The target is a DUF6673 domain-containing protein from Clostridium.

Target sequence: MKINGVELDLDLYDADIMDGYTEAMKKIDEKQKNKSIEGLSNGEIIRQECEMVFDFFNDVFGPGTDKKVFGDKTNIKICLNAFKQVVEYSASISKDLAKLYKIK

Starting antibody Fv: VH: QVQLVQSGAEVKKPGASVKVSCKASGYLLIINEINWMRQAPGQGLEWMGWIMSLLDDITYADKFQGRVTFTLDTSISTAYMELSRLRSDDTAVYYCARSSPYRPGYYFDYWGQGTLVTVSS VL: DVVMTQSPLSLPVTLGQPASISCRSSQSIFSLLFNSLPHWYLQKPGQSPQLLIYLVSNRASGVPDRFSGSGSGTDFTLKISRVEAEDVGVYYCMQSDYSLATFGQGTKLEIK

Backbone model:
């Protein structure tokens, strides 16, 4: 898949890659639940959200991926759009897997 | 402390529209999704859809497509649900609830108190 | 679309006894590969719903440990080890998959 002009490979048919993706998804959900916004400015809240997405991309695609995809920008719209594209790709694989296991 | 506070109960005639508000506090509204549910008297919960305007990401459940509109006014941290061409079977309590854009699995961690909409002749 | 089927729909329980509620998803076990795992909500009388269990088995903040969730594939269960008077209400399972959310029919728990 291509995200912000960067070609990224995520073979969710591979068991180890699927396990790594699943673990990264659980980790970002746990981070979201455990974060605190108390006393933070709106800019600090935005940075906190972006950093969670940076960590996700590095966890899934390897160290340094956040720099390749996002550069020096800390932009929440860019980050959430990139995250959404990964989720939409995984959903397409889920539909394909559903067809392989269809028993009716 | 995250809180969702909805507008008061409404009585409408068939064919009218209703606009329910949901004011968010304790978090930055544009970062999370707002989901809308309804519950007819004595019935279960029904998901109507969700909105995250930062990404231009709006989904309406098929049953409500063409009759429901979700909007946000971020300047007052308020989400809106408008349902048009009301019928008597639209009588229900309407809820807003928050979810995270981070998958896996949406769950609704904070709910509004509900808004009773009564549609009667 | 996903259909969530709860059983039983009515659950009278003696105070202090265990209770068990079943939820079955119409989608197969492979949906777990993308963490499309069900959640549970409790709606107490006259109140809005509240999150009870998320992602099958995780208790929400402030939920007593007498509540537990389990399951895999298409079959999921909510258990209450000892029912208390404050547990009265309607229990809903919910699955959100891709970008759609679907509730079960609800299970009304009452003290008999």
């Amino acid at each position: 898949m291509k995200i912000n002009g960067v070609e990224l490979d995520l073979d969710l048919y591979d068991a180890d890659i699927m396990d790594g993706y699943t673990e990264a998804m659980k980790k970002i959900d746990e981070k979201q639940k455990n974060k605190s916004i108390e006393g933070l400015s709106n800019g600090e809240i935005i940075r906190q959200e972006c950093e969670m997405v940076f960590d996700f991309f590095n966890d899934v695609f390897g160290p340094g991926t956040d720099k390749k995809v996002f550069g020096d920008k800390t932009n929440i719209k860019i980050c959430l759009n990139a995250f959404k594209q990964v989720v939409e790709y995984s959903a397409s694989i889920s539909k394909d897997l559903a067809k392989l296991y269809k028993i009716k | 402390q995250v809180q969702l506070v909805q507008s008061g109960a409404e009585v409408k005639k068939p064919g009218a529209s209703v606009k329910v508000s949901c004011k968010a506090s304790g978090y930055l509204l544009i970062i999370n999704e707002i989901n809308w549910m309804r519950q007819a008297p004595g019935q279960g919960l029904e998901w109507m859809g969700w909105i995250m305007s930062l990404l231009d990401d709006i989904t309406y459940a098929d049953k409500f497509q063409g009759r429901v509109t979700f909007t946000l006014d971020t300047s007052i941290s308020t989400a809106y649900m408008e349902l048009s061409r009301l019928r008597s079977d639209d009588t229900a309590v309407y809820y807003c609830a928050r979810s995270s854009p981070y998958r896996p699995g949406y769950y609704f961690d904070y709910w509004g108190q509900g808004t009773l909409v009564t549609v009667s002749s | 679309d996903v259909v969530m089927t709860q059983s039983p729909l009515s659950l009278p329980v003696t105070l202090g006894q265990p209770a068990s509620i079943s939820c079955r998803s119409s989608q197969s076990i492979f949906s777990l590969l993308f963490n499309s795992l069900p959640h549970w909500y409790l709606q107490k009388p006259g109140q809005s719903p509240q999150l009870l269990i998320y992602l099958v088995s995780n208790r929400a903040s402030g939920v007593p440990d007498r509540f537990s969730g389990s399951g895999s594939g298409t079959d999921f269960t909510l258990k209450i080890s000892r029912v208390e008077a404050e547990d009265v209400g309607v229990y809903y399972c919910m699955q959100s998959d891709y970008s759609l959310a679907t509730f079960g029919q609800g299970t009304k728990l009452e003290i008999k």

Every structure and binding outcome here comes from prediction, and none from measurement.

The first candidate carries H:S100D, and its predicted binding is weaker than that of the starting design, which remains the reference. (H: and L: mark the antibody's heavy and light chains, each numbered sequentially; unprefixed residues are the target's.) In CDR-H3, H:Ser100 only grazes Gln32, while aspartate rests against it. The closer contact may not repay the cost of partly burying a charge.

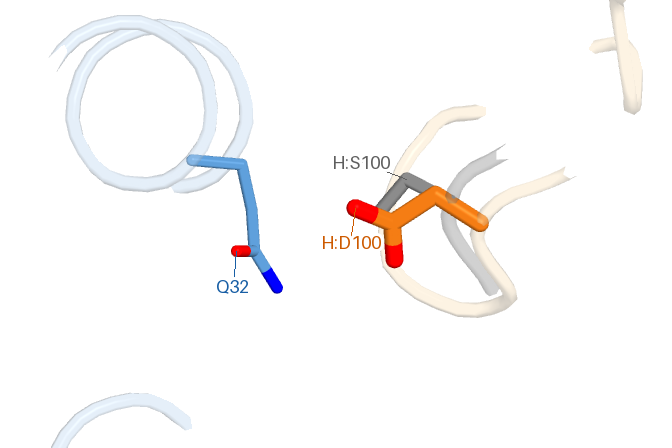
H:S100D beside Gln32, with the old side chain in gray, the new one in orange and the target's residues in blue. These views use one predicted model apiece and draw its polar contacts as dashes; some don't hold up in repeat predictions, and the text doesn't count them.

Consider H:D57I. Relative to the reference, predicted affinity is lowered. H:Asp57 in CDR-H2 forms a salt bridge with Lys84. Isoleucine still touches that lysine but cannot pair with its charge, which probably explains the loss.

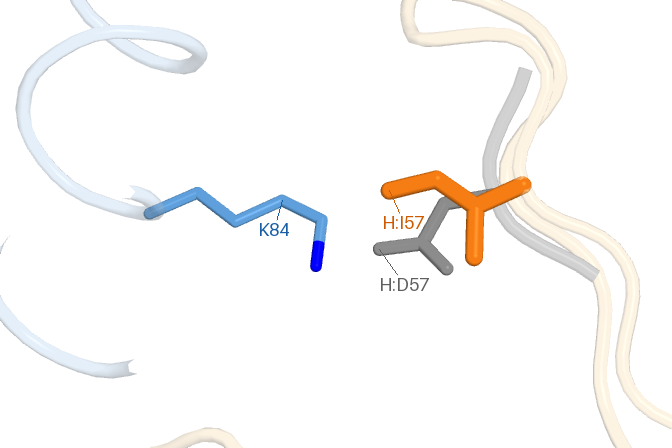
H:D57I beside Lys84.

For H:L54Y, the prediction is a probable impairment. Both leucine and tyrosine at this CDR-H2 position lie against Ile76 and Lys77, so the contacts alone do not explain it. The larger, flatter ring may simply fit less comfortably.

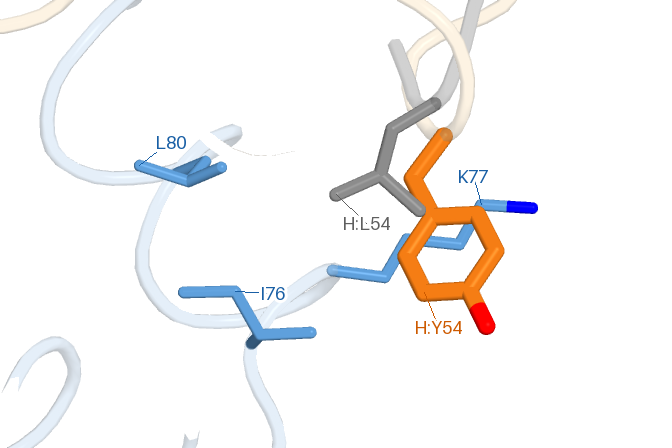
H:L54Y with Ile76, Lys77 and Leu80.

If you make H:P104L + L:F30L, predicted binding stays put. In CDR-H3, leucine keeps the proline's contact with Met25 and adds Asp29, while H:Pro101 gains Leu80. In CDR-L1, replacing the phenylalanine gives up Leu97 and Tyr101 for a glancing touch on Ile103. Gains and losses may cancel, and neither mutation is kept.

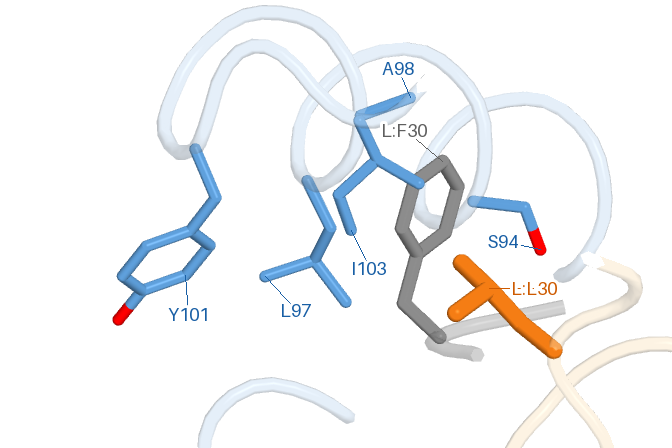
L:F30L with Leu97, Tyr101 and Ile103.

Grafting H:Y107P + L:N35V onto the reference leaves its modelled grip unchanged. Proline removes the CDR-H3 tyrosine's hydrogen bond to Asp29 and its contact with Lys33, and framework residue L:Tyr54 also stops packing against Lys33. In CDR-L1, valine reaches Ala91, where asparagine has no stable partner, perhaps offsetting those losses. The pair is set aside.

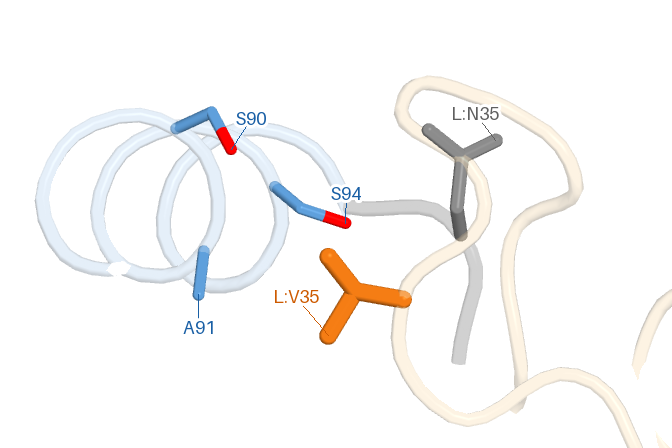
L:N35V with Ser90, Ala91 and Ser94, the old binder overlaid on the new pose.

Judged against the reference, H:I31L confers no change in predicted binding. This CDR-H1 residue keeps Glu49 and adds Ile76, while L:Leu33 picks up Tyr21 and Ser90. Extra contacts need not mean a better design, and isoleucine stays.

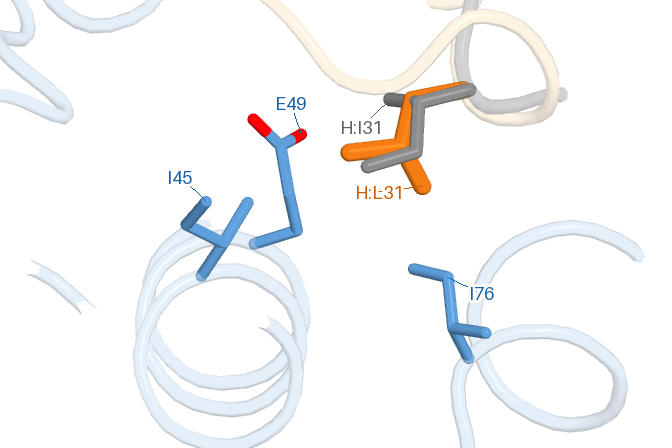
H:I31L with Ile45, Glu49 and Ile76.

The candidate assessed next is H:Y102L, and its predicted binding is far stronger than that of the reference. At the centre of CDR-H3, tyrosine sits among Ile28, Gln32, Glu49, Met52, Val53, Leu80 and Phe83, and hydrogen-bonds to Glu49. Leucine lets go of Glu49 and Met52 but keeps the rest of this largely hydrophobic pocket.

Its neighbours also engage: H:Pro101 meets Leu80, H:Arg103 meets Gln32 and H:Pro104 meets Asp29, although L:Tyr54 loses its packing against Lys33. A compact nonpolar side chain plausibly lets the whole loop settle more snugly. This candidate becomes the reference.

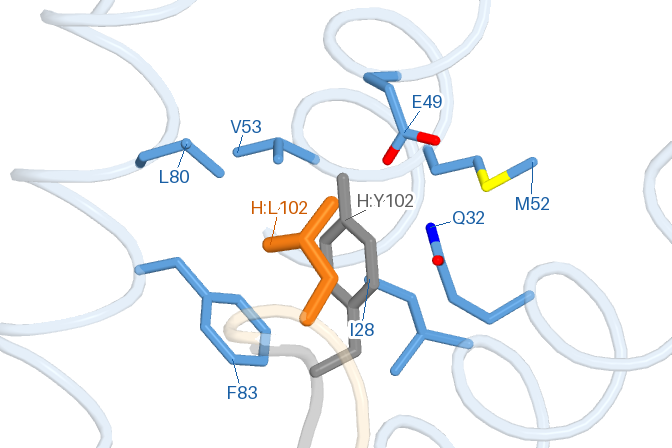
H:Y102L among Ile28, Gln32, Glu49, Met52, Val53, Leu80 and Phe83.

Consider H:N32Y + H:S100N. Relative to the reference, computed affinity is raised. Neither original residue holds a lasting contact here. Tyrosine in CDR-H1 now hydrogen-bonds to Lys35 in a target loop, and asparagine in CDR-H3 to Gln32. H:Pro101 loses Leu80, and L:Tyr54 loses a hydrogen bond to Asp29. Longer, uncharged polar side chains seem to suit the pocket's rim, though neither mutation can be credited alone. Both join the reference.

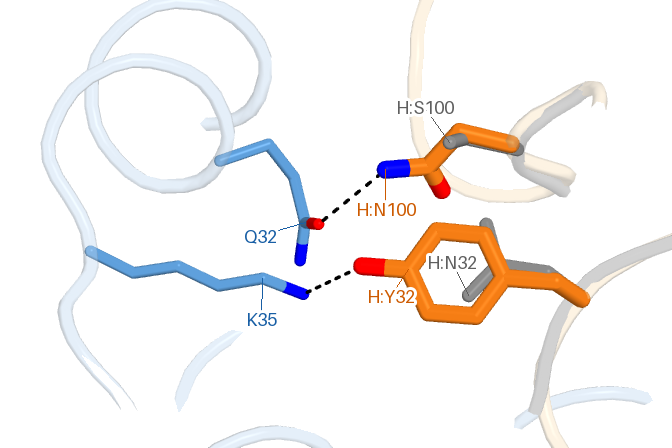
H:N32Y + H:S100N with Gln32 and Lys35.

For H:L102H, the prediction is a severe impairment. Histidine restores the hydrogen bond to Glu49 and keeps Gln32 and Leu80, but loses Ile28, Val53 and Phe83. New hydrogen bonds from L:Asn35 to Ser90 and L:Tyr54 to Asp29 do not rescue it. Both residues that bond to Glu49 fare much worse than leucine, suggesting that nonpolar fit matters more in this pocket. Leucine stays.

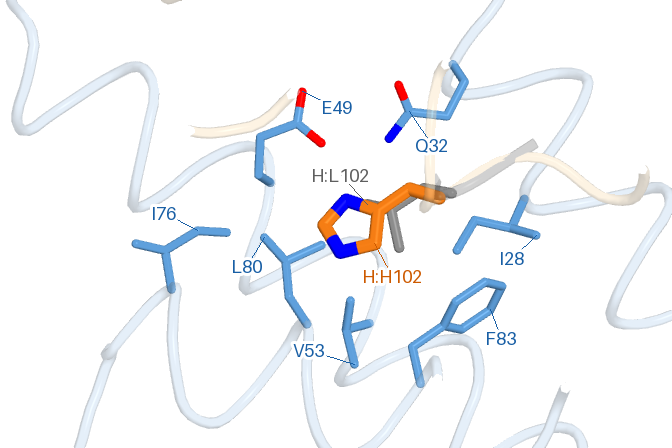
H:L102H among Ile28, Gln32, Glu49, Val53, Leu80 and Phe83.

If you make H:G26L + H:P104K, predicted binding goes down sharply. H:Gly26 in CDR-H1 brushes Ile37, whereas leucine finds no consistent partner. Lysine only skims Met25 and Asp29, against which the proline nestles. H:Tyr27 gains Ile37 and Ile45, but H:Leu28 loses Ile45, L:Phe34 loses Met25 and L:Asn35 loses Ala91. A flexible, charged residue beside Met25 may unsettle the interface, though losing glycine could also contribute. Both mutations are dropped.

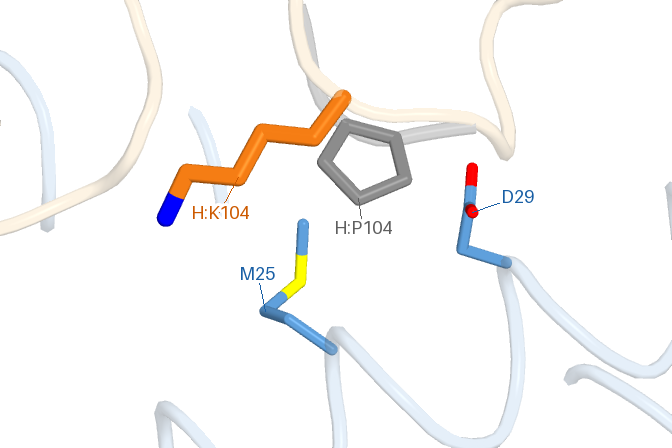
H:P104K with Met25 and Asp29.

Grafting L:I29V + L:F34G onto the reference leaves its predicted grip about the same. Neither residue at L:29 engages the target, and glycine removes the CDR-L1 ring that lies on Thr22 and Met25. H:Pro104 trades Asp29 for Phe83 and Val87, H:Pro101 gains Leu80, and L:Asn35 loses Ala91. The ring appears dispensable here, perhaps because CDR-H3 compensates. The reference stands.

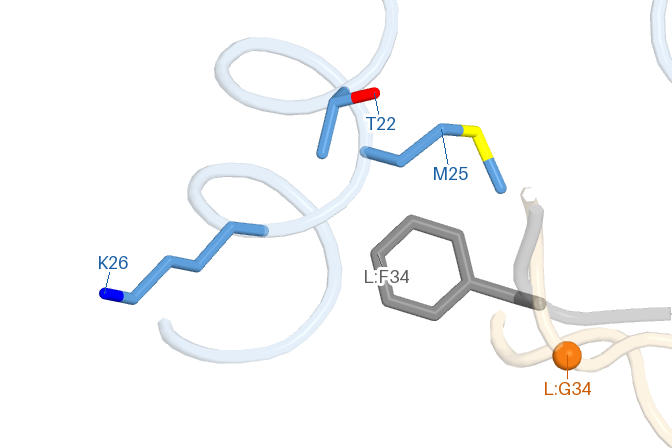
L:F34G with Thr22, Met25 and Lys26.

Judged against the reference, H:P101L + L:F34G confers diminished predicted binding and is discarded. H:Pro101 lightly touches Phe83, while leucine leans on Leu80. Glycine again gives up Thr22 and Met25; elsewhere H:Leu28 gains Ile46 and L:Tyr98 gains Lys84. Since the previous candidate tolerates L:F34G, suspicion falls on losing a proline that may shape CDR-H3, but that mutation is not tested alone.

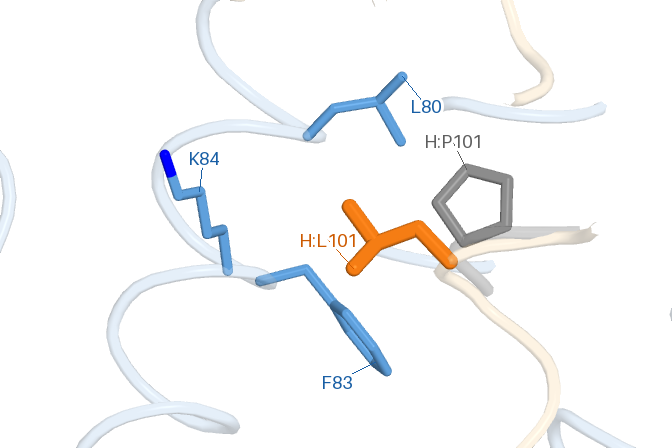
H:P101L with Leu80, Phe83 and Lys84.

The next candidate is L:L33A + L:S99T, whose computed binding is on par with the reference. Alanine retains Tyr21 but loses the leucine's contacts with Met18 and Ser94. Adjacent L:Leu32 may compensate by meeting Ile93 and forming a backbone hydrogen bond with Ser94. At L:99 in CDR-L3, neither serine nor threonine holds on to the target. Neither mutation is adopted.

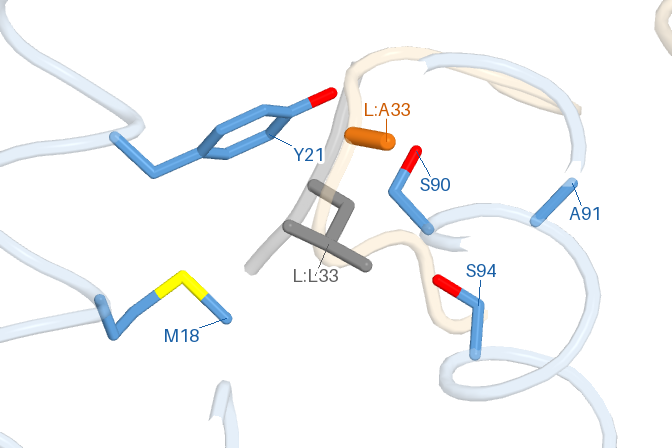
L:L33A with Met18, Tyr21 and Ser94.

Consider L:F30L + L:Y98L. Predicted affinity is neither raised nor lowered, so the reference is retained. Leucine at L:30 keeps Leu97 and adds Tyr101, while leucine at L:98 in CDR-L3 keeps Ala91 and adds Glu88. This stretch of the target seems to accept aliphatic and aromatic partners alike.

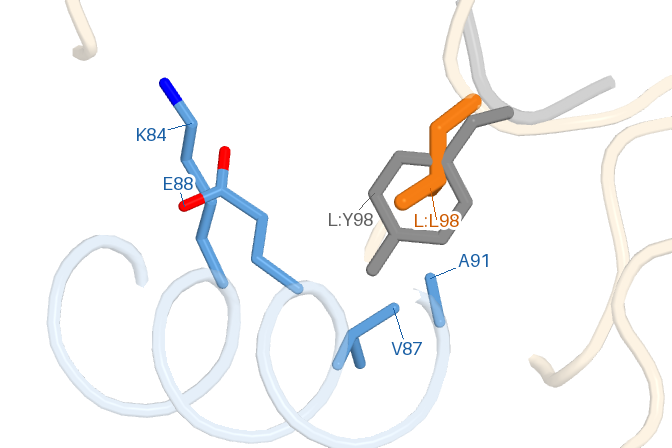
L:Y98L with Lys84, Val87, Glu88 and Ala91.

For H:P104K + L:L32P, the computed verdict is a probable impairment, and the pair is left behind. Lysine loses Met25 and only grazes Asp29. Proline in CDR-L1 exchanges faint contacts with Met18 and Thr22 for faint ones with Met18 and Ser94. Once again L:Phe34 loses Met25 and L:Asn35 loses Ala91. That repetition points toward the shared lysine without isolating it.

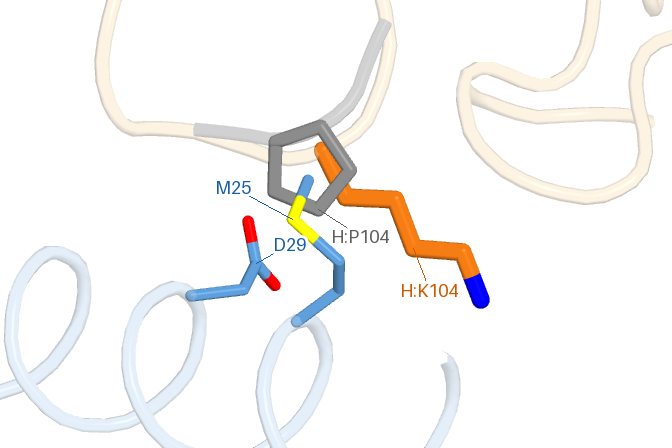
H:P104K beside Met25 and Asp29.

If you make L:F30L alone, predicted binding stays put. Leucine contacts Leu97 just as phenylalanine does, suggesting that this spot has no particular need for a ring. The reference keeps phenylalanine.

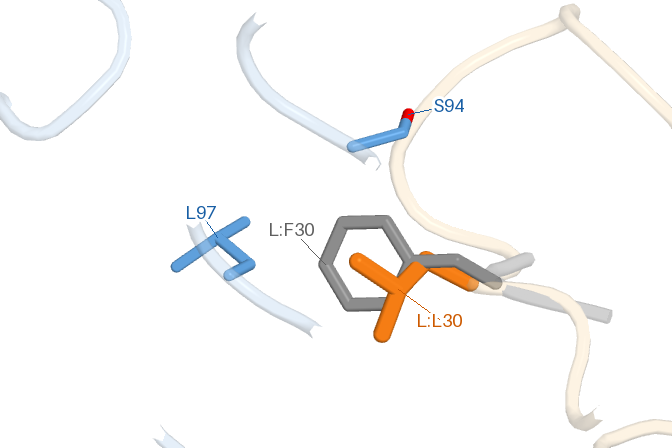
L:F30L with Ser94 and Leu97.

Grafting H:N100S + L:L32F onto the reference loosens its modelled grip. The shorter serine gives up the hydrogen bond to Gln32. Phenylalanine firms up the leucine's faint contacts, resting on Met18 with a backbone hydrogen bond to Thr22, while H:Pro101 gains Leu80 and H:Tyr107 bonds to Asp29. A decline despite these gains suggests that the asparagine matters, although the added ring could carry its own cost. Neither mutation is kept.

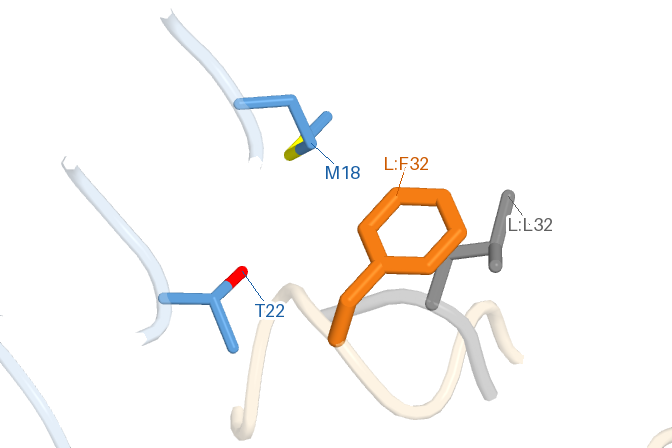
L:L32F with Met18 and Thr22.

The best design overall carries H:N32Y + H:S100N + H:Y102L. It is predicted to bind far better than the starting antibody, with a confidently modelled interface.

Final sequences: VH: QVQLVQSGAEVKKPGASVKVSCKASGYLLIIYEINWMRQAPGQGLEWMGWIMSLLDDITYADKFQGRVTFTLDTSISTAYMELSRLRSDDTAVYYCARSNPLRPGYYFDYWGQGTLVTVSS VL: DVVMTQSPLSLPVTLGQPASISCRSSQSIFSLLFNSLPHWYLQKPGQSPQLLIYLVSNRASGVPDRFSGSGSGTDFTLKISRVEAEDVGVYYCMQSDYSLATFGQGTKLEIK

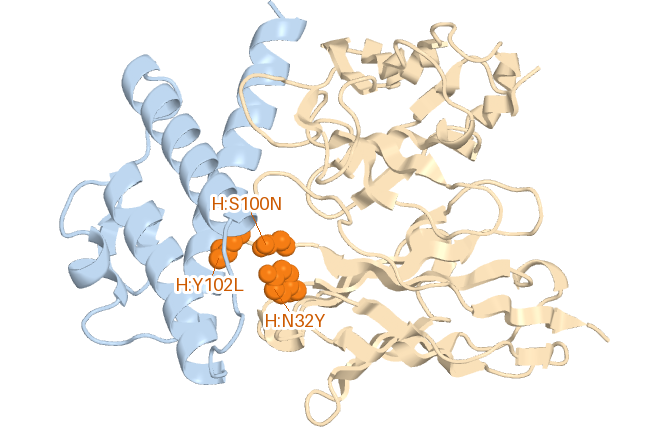
The whole final complex, with the target in pale blue, the antibody in pale orange and the side chains changed by H:N32Y + H:S100N + H:Y102L as orange spheres.

Above all, the predictions favor a compact aliphatic residue, leucine, at H:102, in the pocket formed by Ile28, Gln32, Val53, Leu80 and Phe83. Around it they favor matched polar partners: H:Asn100 for Gln32 together with H:Tyr32 for Lys35, and the negative charge of H:Asp57 for Lys84. H:Arg103 also forms a modelled salt bridge with Asp29, though no candidate tests it. Leucine is preferred to tyrosine at H:54, against Ile76 and Lys77. The light-chain contacts at L:30, L:33, L:34 and L:98 appear more forgiving of smaller side chains.

The predictions argue against polar rings at H:102, even when they bond to Glu49, against aspartate at H:100, and against trading the Lys84 salt bridge for a hydrophobic contact. More tentatively, because the evidence comes from paired mutations, they favor keeping proline at H:101 and avoiding lysine at H:104.